# An antibody Fv against an Agrobacterium DUF2195 protein

The surface this antibody covers on the DUF2195 domain-containing protein from Agrobacterium combines a largely hydrophobic patch of strands with neighbouring loops that carry acidic side chains. All structures and binding changes described here are computational predictions rather than experimental observations.

Target: MSRCRLGQMLFLLTLGSSSPSFAQTANSGSRNIQAAIMLDEVAAPVLGTAMCRVNEECDVISNAEPRIKLSITLNQQDGELGTMVIECSADCSFVSGRSRVSLQNQRSFEIFDGAERGEIKLVLKPRRKIGDVFLIVR

Starting Fv: VH: QVQLVQSGAEVKKPGASVKVSCKAFGYISSELVIHWVRQAPGQGLEWVGWILFGFGVTRYAQKFQGRVTMTRDTSISTAYMELSRLRSDDTAVYYCARAGHNGSKNLDSWGQGTMVTVSS VL: DIQMTQSPSSVSASVGDRVTIACQASQYINTYLNWYQQRPGKAPQLLIYAASSLHSGVPSRFSGSGSGTDFTLTINSLQPEDFATYYCQQTYSKPTTFGGGTKLEIK

Numbering runs sequentially along each chain, not by an antibody scheme. Heavy CDR-H2 lies over the strands, around target Q34, M38, L47 and F134 to I136. Heavy CDR-H3 and light CDR-L3 meet the target loop running from D40 to P45, and light CDR-L1 reaches target E65.

## Heavy position 57 and CDR-H3

The heavy V57L replacement is expected to help greatly. Both valine and leucine rest against target M38 and F134, but leucine reaches farther and probably fills the space beside these hydrophobic side chains better. The variant becomes the running best, despite losing the salt bridge between heavy R59 and target D132.

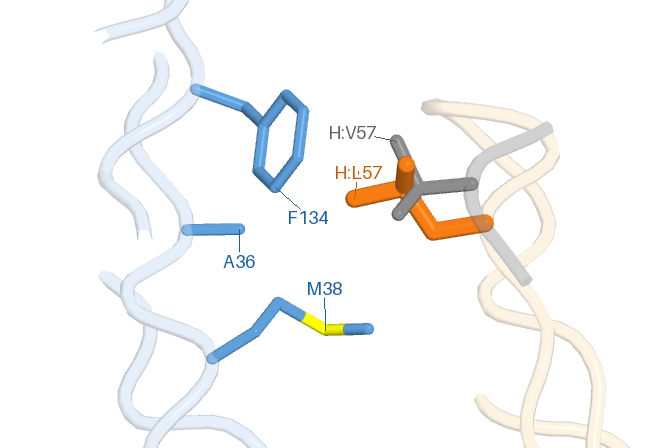
Heavy V57L beside target A36, M38 and F134, with the old side chain gray, the new one orange and target residues blue. Dashes in these pictures mark polar contacts in a single prediction; the description keeps to bonds found in a majority of the models.

Heavy K105G is predicted to be neutral. Lysine lies against target A44, whereas glycine keeps no stable contact, which suggests that this packing contributes little. The running best keeps its lysine.

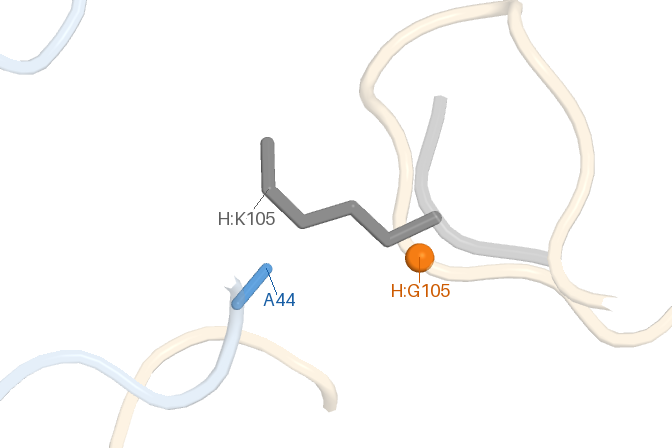
Heavy K105G with target A44.

Nearby, heavy H101E is expected neither to help nor to hurt. Neither histidine nor glutamate holds a persistent contact with the target, so the new negative charge has no evident partner. It is not carried forward.

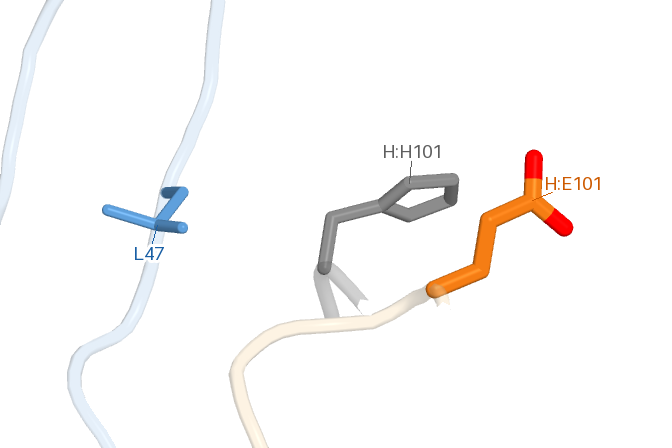
Heavy H101E with target L47.

Heavy L57W is predicted to be strongly deleterious. Leucine sits on target M38 and F134, but with tryptophan the antibody cannot be placed reliably on the target. The likely reading is that this space accepts a step up from valine but has no room for an indole. Leucine stays.

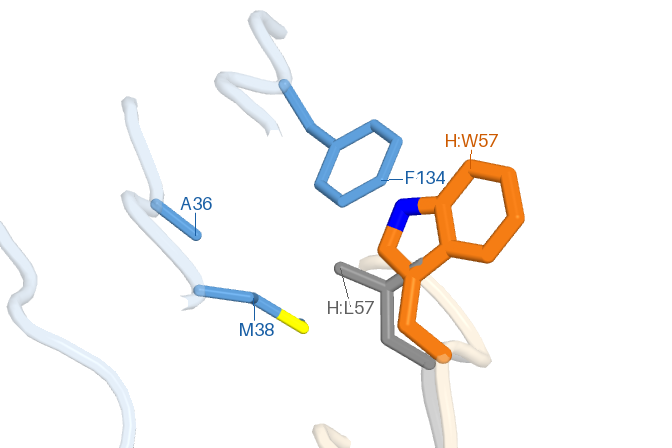
Heavy L57W with target A36, M38 and F134.

## The light chain and the tip of CDR-H2

For light Y92V, the predicted effect is neutral. Tyrosine only grazes target A43, and valine only grazes V42 and A43, so the aromatic ring appears to do little here. The running best is unchanged.

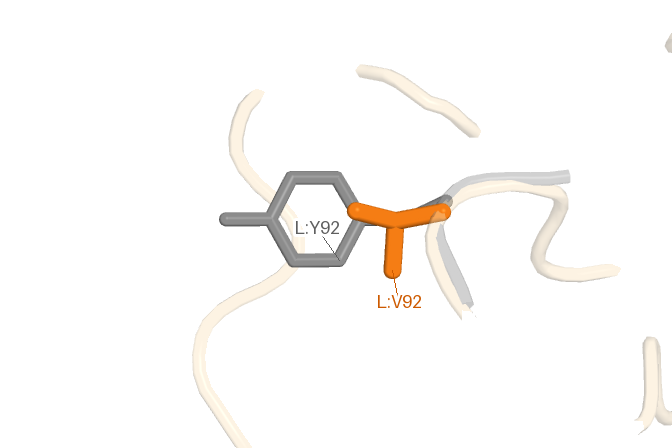
Light Y92V, with no target residue near enough to be drawn.

Heavy F55I is expected to hurt badly. Phenylalanine spans two stretches of target strand, Q34 to A36 and F134 to I136, while the isoleucine variant has no dependable binding position. A shorter, β-branched side chain probably cannot stand in for the flat ring, even though it is hydrophobic. Phenylalanine is retained.

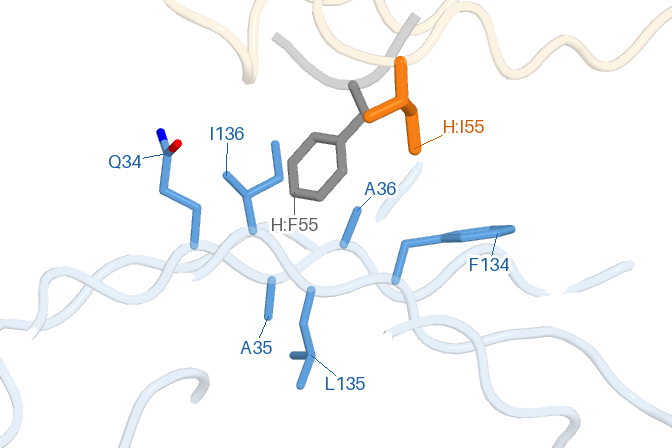
Heavy F55I with target Q34, A35, A36, F134, L135 and I136.

Together, light Y32F and light T91S are predicted to be beneficial. Position 32 loses a hydroxyl and still rests on target E65; position 91 loses a methyl and still brushes target A43. Elsewhere, heavy E31 gains a hydrogen bond to target T49. The unchanged local contacts do not explain the improvement, and neither replacement can be credited alone. Both enter the running best.

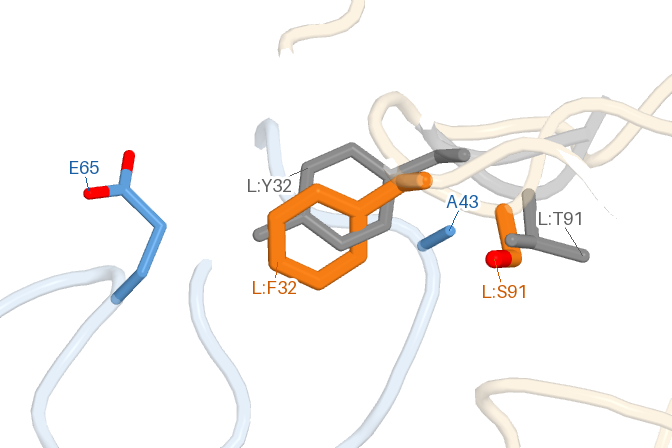
Light Y32F and T91S with target A43 and E65.

Heavy G54D is expected to help. Glycine makes only glancing contact with target I136, whereas aspartate forms a hydrogen bond to target Q34. Heavy S30 now bonds to Q34 through its backbone instead of its side chain, and the bond between heavy E31 and target T49 disappears. A carboxylate is a good hydrogen-bond acceptor, which plausibly suits this polar edge of the patch. The replacement is carried forward.

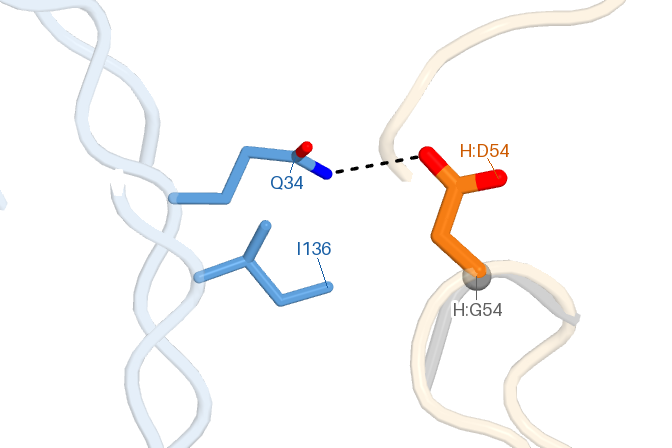
Heavy G54D with target Q34 and I136.

The variant combining heavy S104V and light Y92L is predicted to be neutral. Valine lies against target A44 just as serine does. Light Y92 by now shares a backbone-to-backbone hydrogen bond with target A43, and leucine preserves it, as such a bond needs no particular side chain. A new hydrogen bond from light N30 to target E65 brings no evident net gain, and neither replacement is kept.

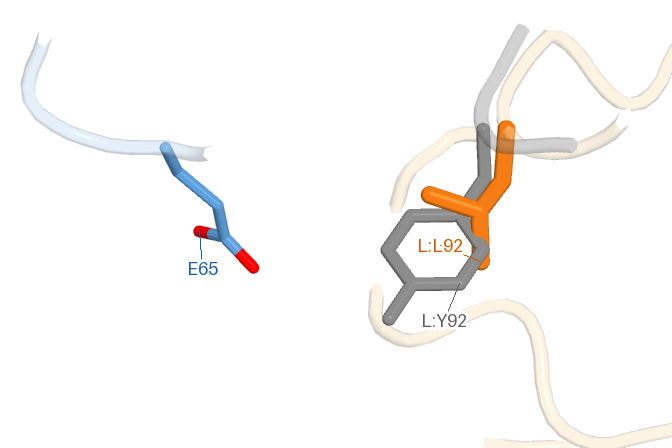
Light Y92L with target E65.

## CDR-H1 and CDR-H2 over the strands

Heavy L52P with heavy F55E is expected to hurt severely. In the running best, leucine contacts target L47 and phenylalanine covers the strands; the variant yields no trustworthy complex. Proline may distort the CDR, and glutamate would put a charge on a hydrophobic surface, but their effects cannot be separated. Both are dropped.

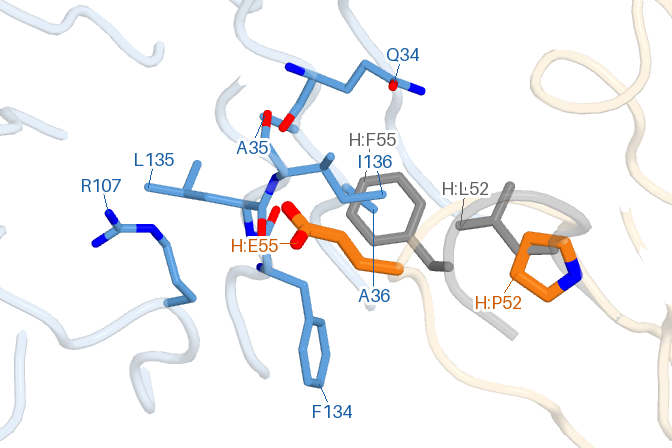
Heavy F55E and L52P, with the variant laid onto the earlier design's pose, beside target Q34, A35, A36, R107, F134, L135 and I136.

Pairing heavy S30Q with heavy L52F is predicted to be strongly deleterious. Beforehand, the serine backbone bonds to target Q34 and leucine touches target L47; afterwards, the antibody's placement is too uncertain to assign contacts. Crowding at position 52 is a reasonable guess, although the longer side chain at 30 could also be responsible. The running best stands.

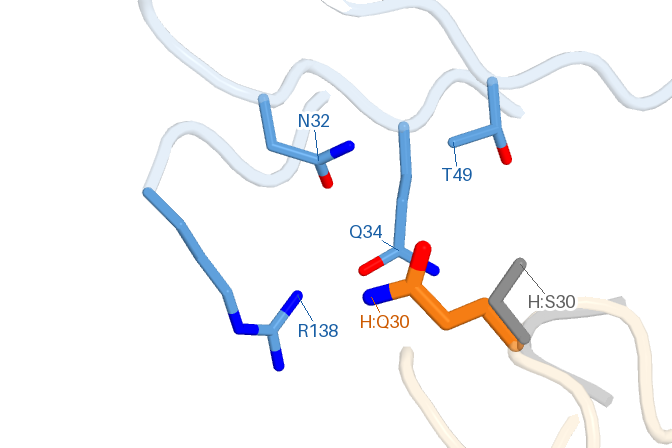
Heavy S30Q, with the variant laid onto the earlier design's pose, beside target N32, Q34, T49 and R138.

Heavy F55M is expected to hurt. Methionine keeps the phenylalanine's contacts with target Q34, A35, A36, F134 and I136 but misses L135. Its flexible chain seems able to follow much of this surface without matching the ring's broad, rigid face. It is not adopted.

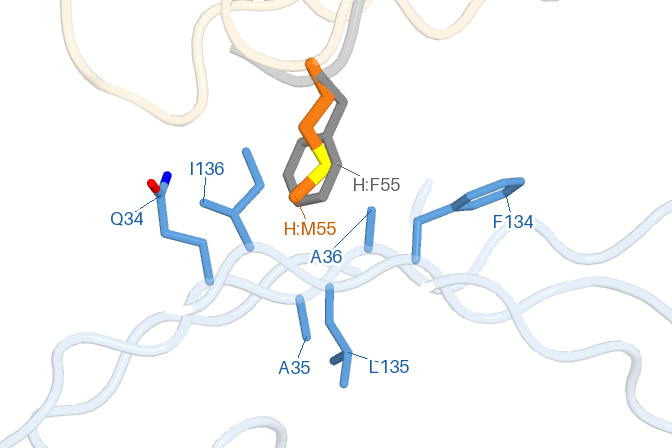
Heavy F55M with target Q34, A35, A36, F134, L135 and I136.

A neutral result is predicted for heavy E31W together with heavy W50F. Tryptophan at 31 extends the contact with target L47 to G48 and T49. Phenylalanine at 50 stays against target M38 and P45 but, lacking the indole NH, loses the hydrogen bond to the A43 backbone. Heavy L52 also picks up target M38 and P45. Gains and losses may cancel, or each may matter little. Neither replacement is retained.

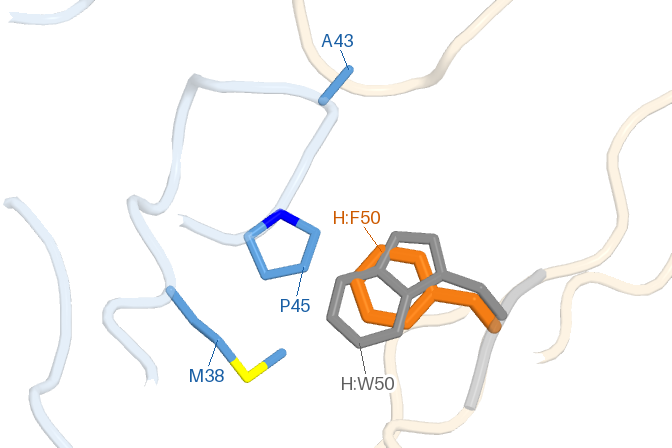
Heavy W50F with target M38, A43 and P45.

## CDR-H3 and heavy position 55

Heavy K105R is expected to make little difference. Lysine in the running best skims target A44, N63 and E65, while arginine settles against A44 and donates a hydrogen bond to the E65 backbone. That bond may do little more than replace one to water. Lysine remains.

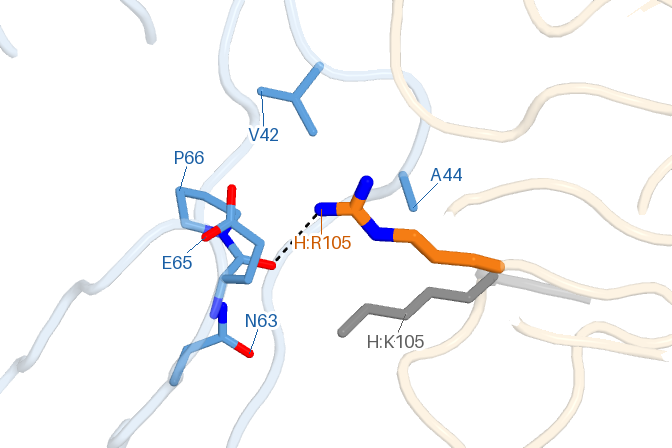
Heavy K105R with target V42, A44, N63, E65 and P66.

With heavy F55L, the predicted effect is strongly deleterious. Of the surface that phenylalanine covers, leucine holds only target I136, and the heavy S30 backbone loses its bond to target Q34. A new salt bridge between heavy D54 and target R138 apparently cannot make up for these losses. The variant is set aside.

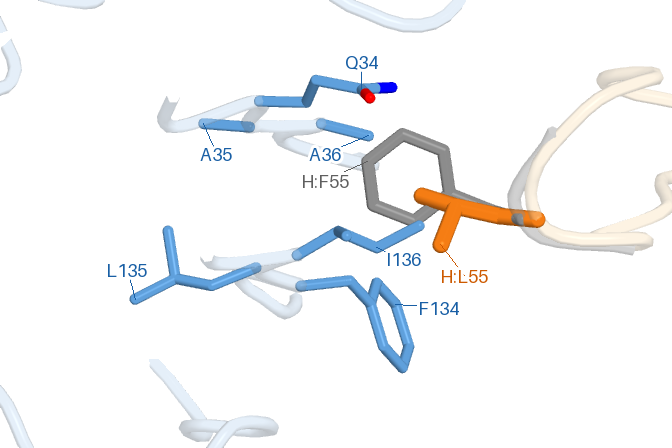
Heavy F55L with target Q34, A35, A36, F134, L135 and I136.

Heavy S104R is predicted to be neutral. Serine touches target A44, whereas arginine finds no lasting partner, and the backbone bond between light Y92 and target A43 is lost. Both contacts therefore look dispensable. The running best keeps serine.

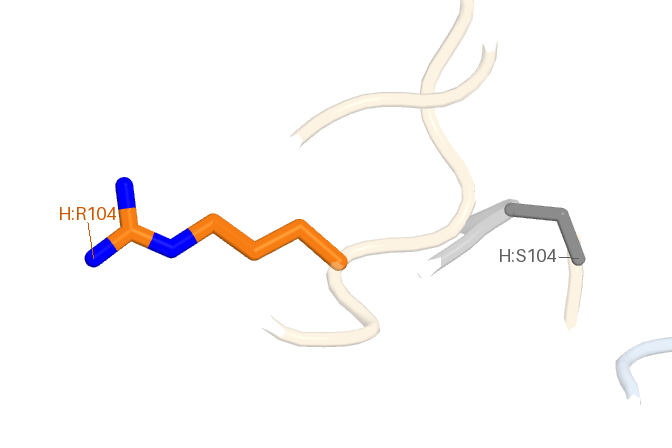
Heavy S104R, with the old binder laid onto the new pose and no target residue near enough to be drawn.

## The whole interface

The best design overall carries heavy G54D and V57L with light Y32F and T91S. It is predicted to bind far better than the start, and its interface is modelled with confidence.

Final Fv: VH: QVQLVQSGAEVKKPGASVKVSCKAFGYISSELVIHWVRQAPGQGLEWVGWILFDFGLTRYAQKFQGRVTMTRDTSISTAYMELSRLRSDDTAVYYCARAGHNGSKNLDSWGQGTMVTVSS VL: DIQMTQSPSSVSASVGDRVTIACQASQYINTFLNWYQQRPGKAPQLLIYAASSLHSGVPSRFSGSGSGTDFTLTINSLQPEDFATYYCQQSYSKPTTFGGGTKLEIK

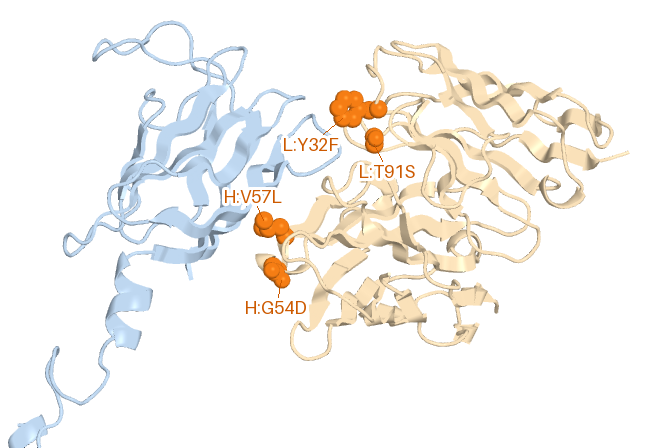
The whole final complex, with the target pale blue, the binder pale orange and side chains that differ from the start as orange spheres.

The predictions favor a close hydrophobic fit between heavy CDR-H2 and the target strands. Heavy 55 wants phenylalanine: methionine is worse, and leucine and isoleucine are far worse. Heavy 57 wants leucine against target M38 and F134, with valine apparently too small and tryptophan too large. At heavy 54, an aspartate that bonds to target Q34 is preferred to glycine. Leucine is the safest choice at heavy 52, although proline and phenylalanine appear there only alongside other replacements.

On the light chain, F32 and S91 are favored as a pair, while CDR-L3 forms hydrogen bonds to the target backbone at E41 and A43. Light 92 and heavy 101, 104 and 105 tolerate the replacements tried without predicted benefit, even when arginine is offered near the acidic loops. Above all, the predictions favor avoiding replacements that remove the ring at heavy 55 or overfill heavy 57.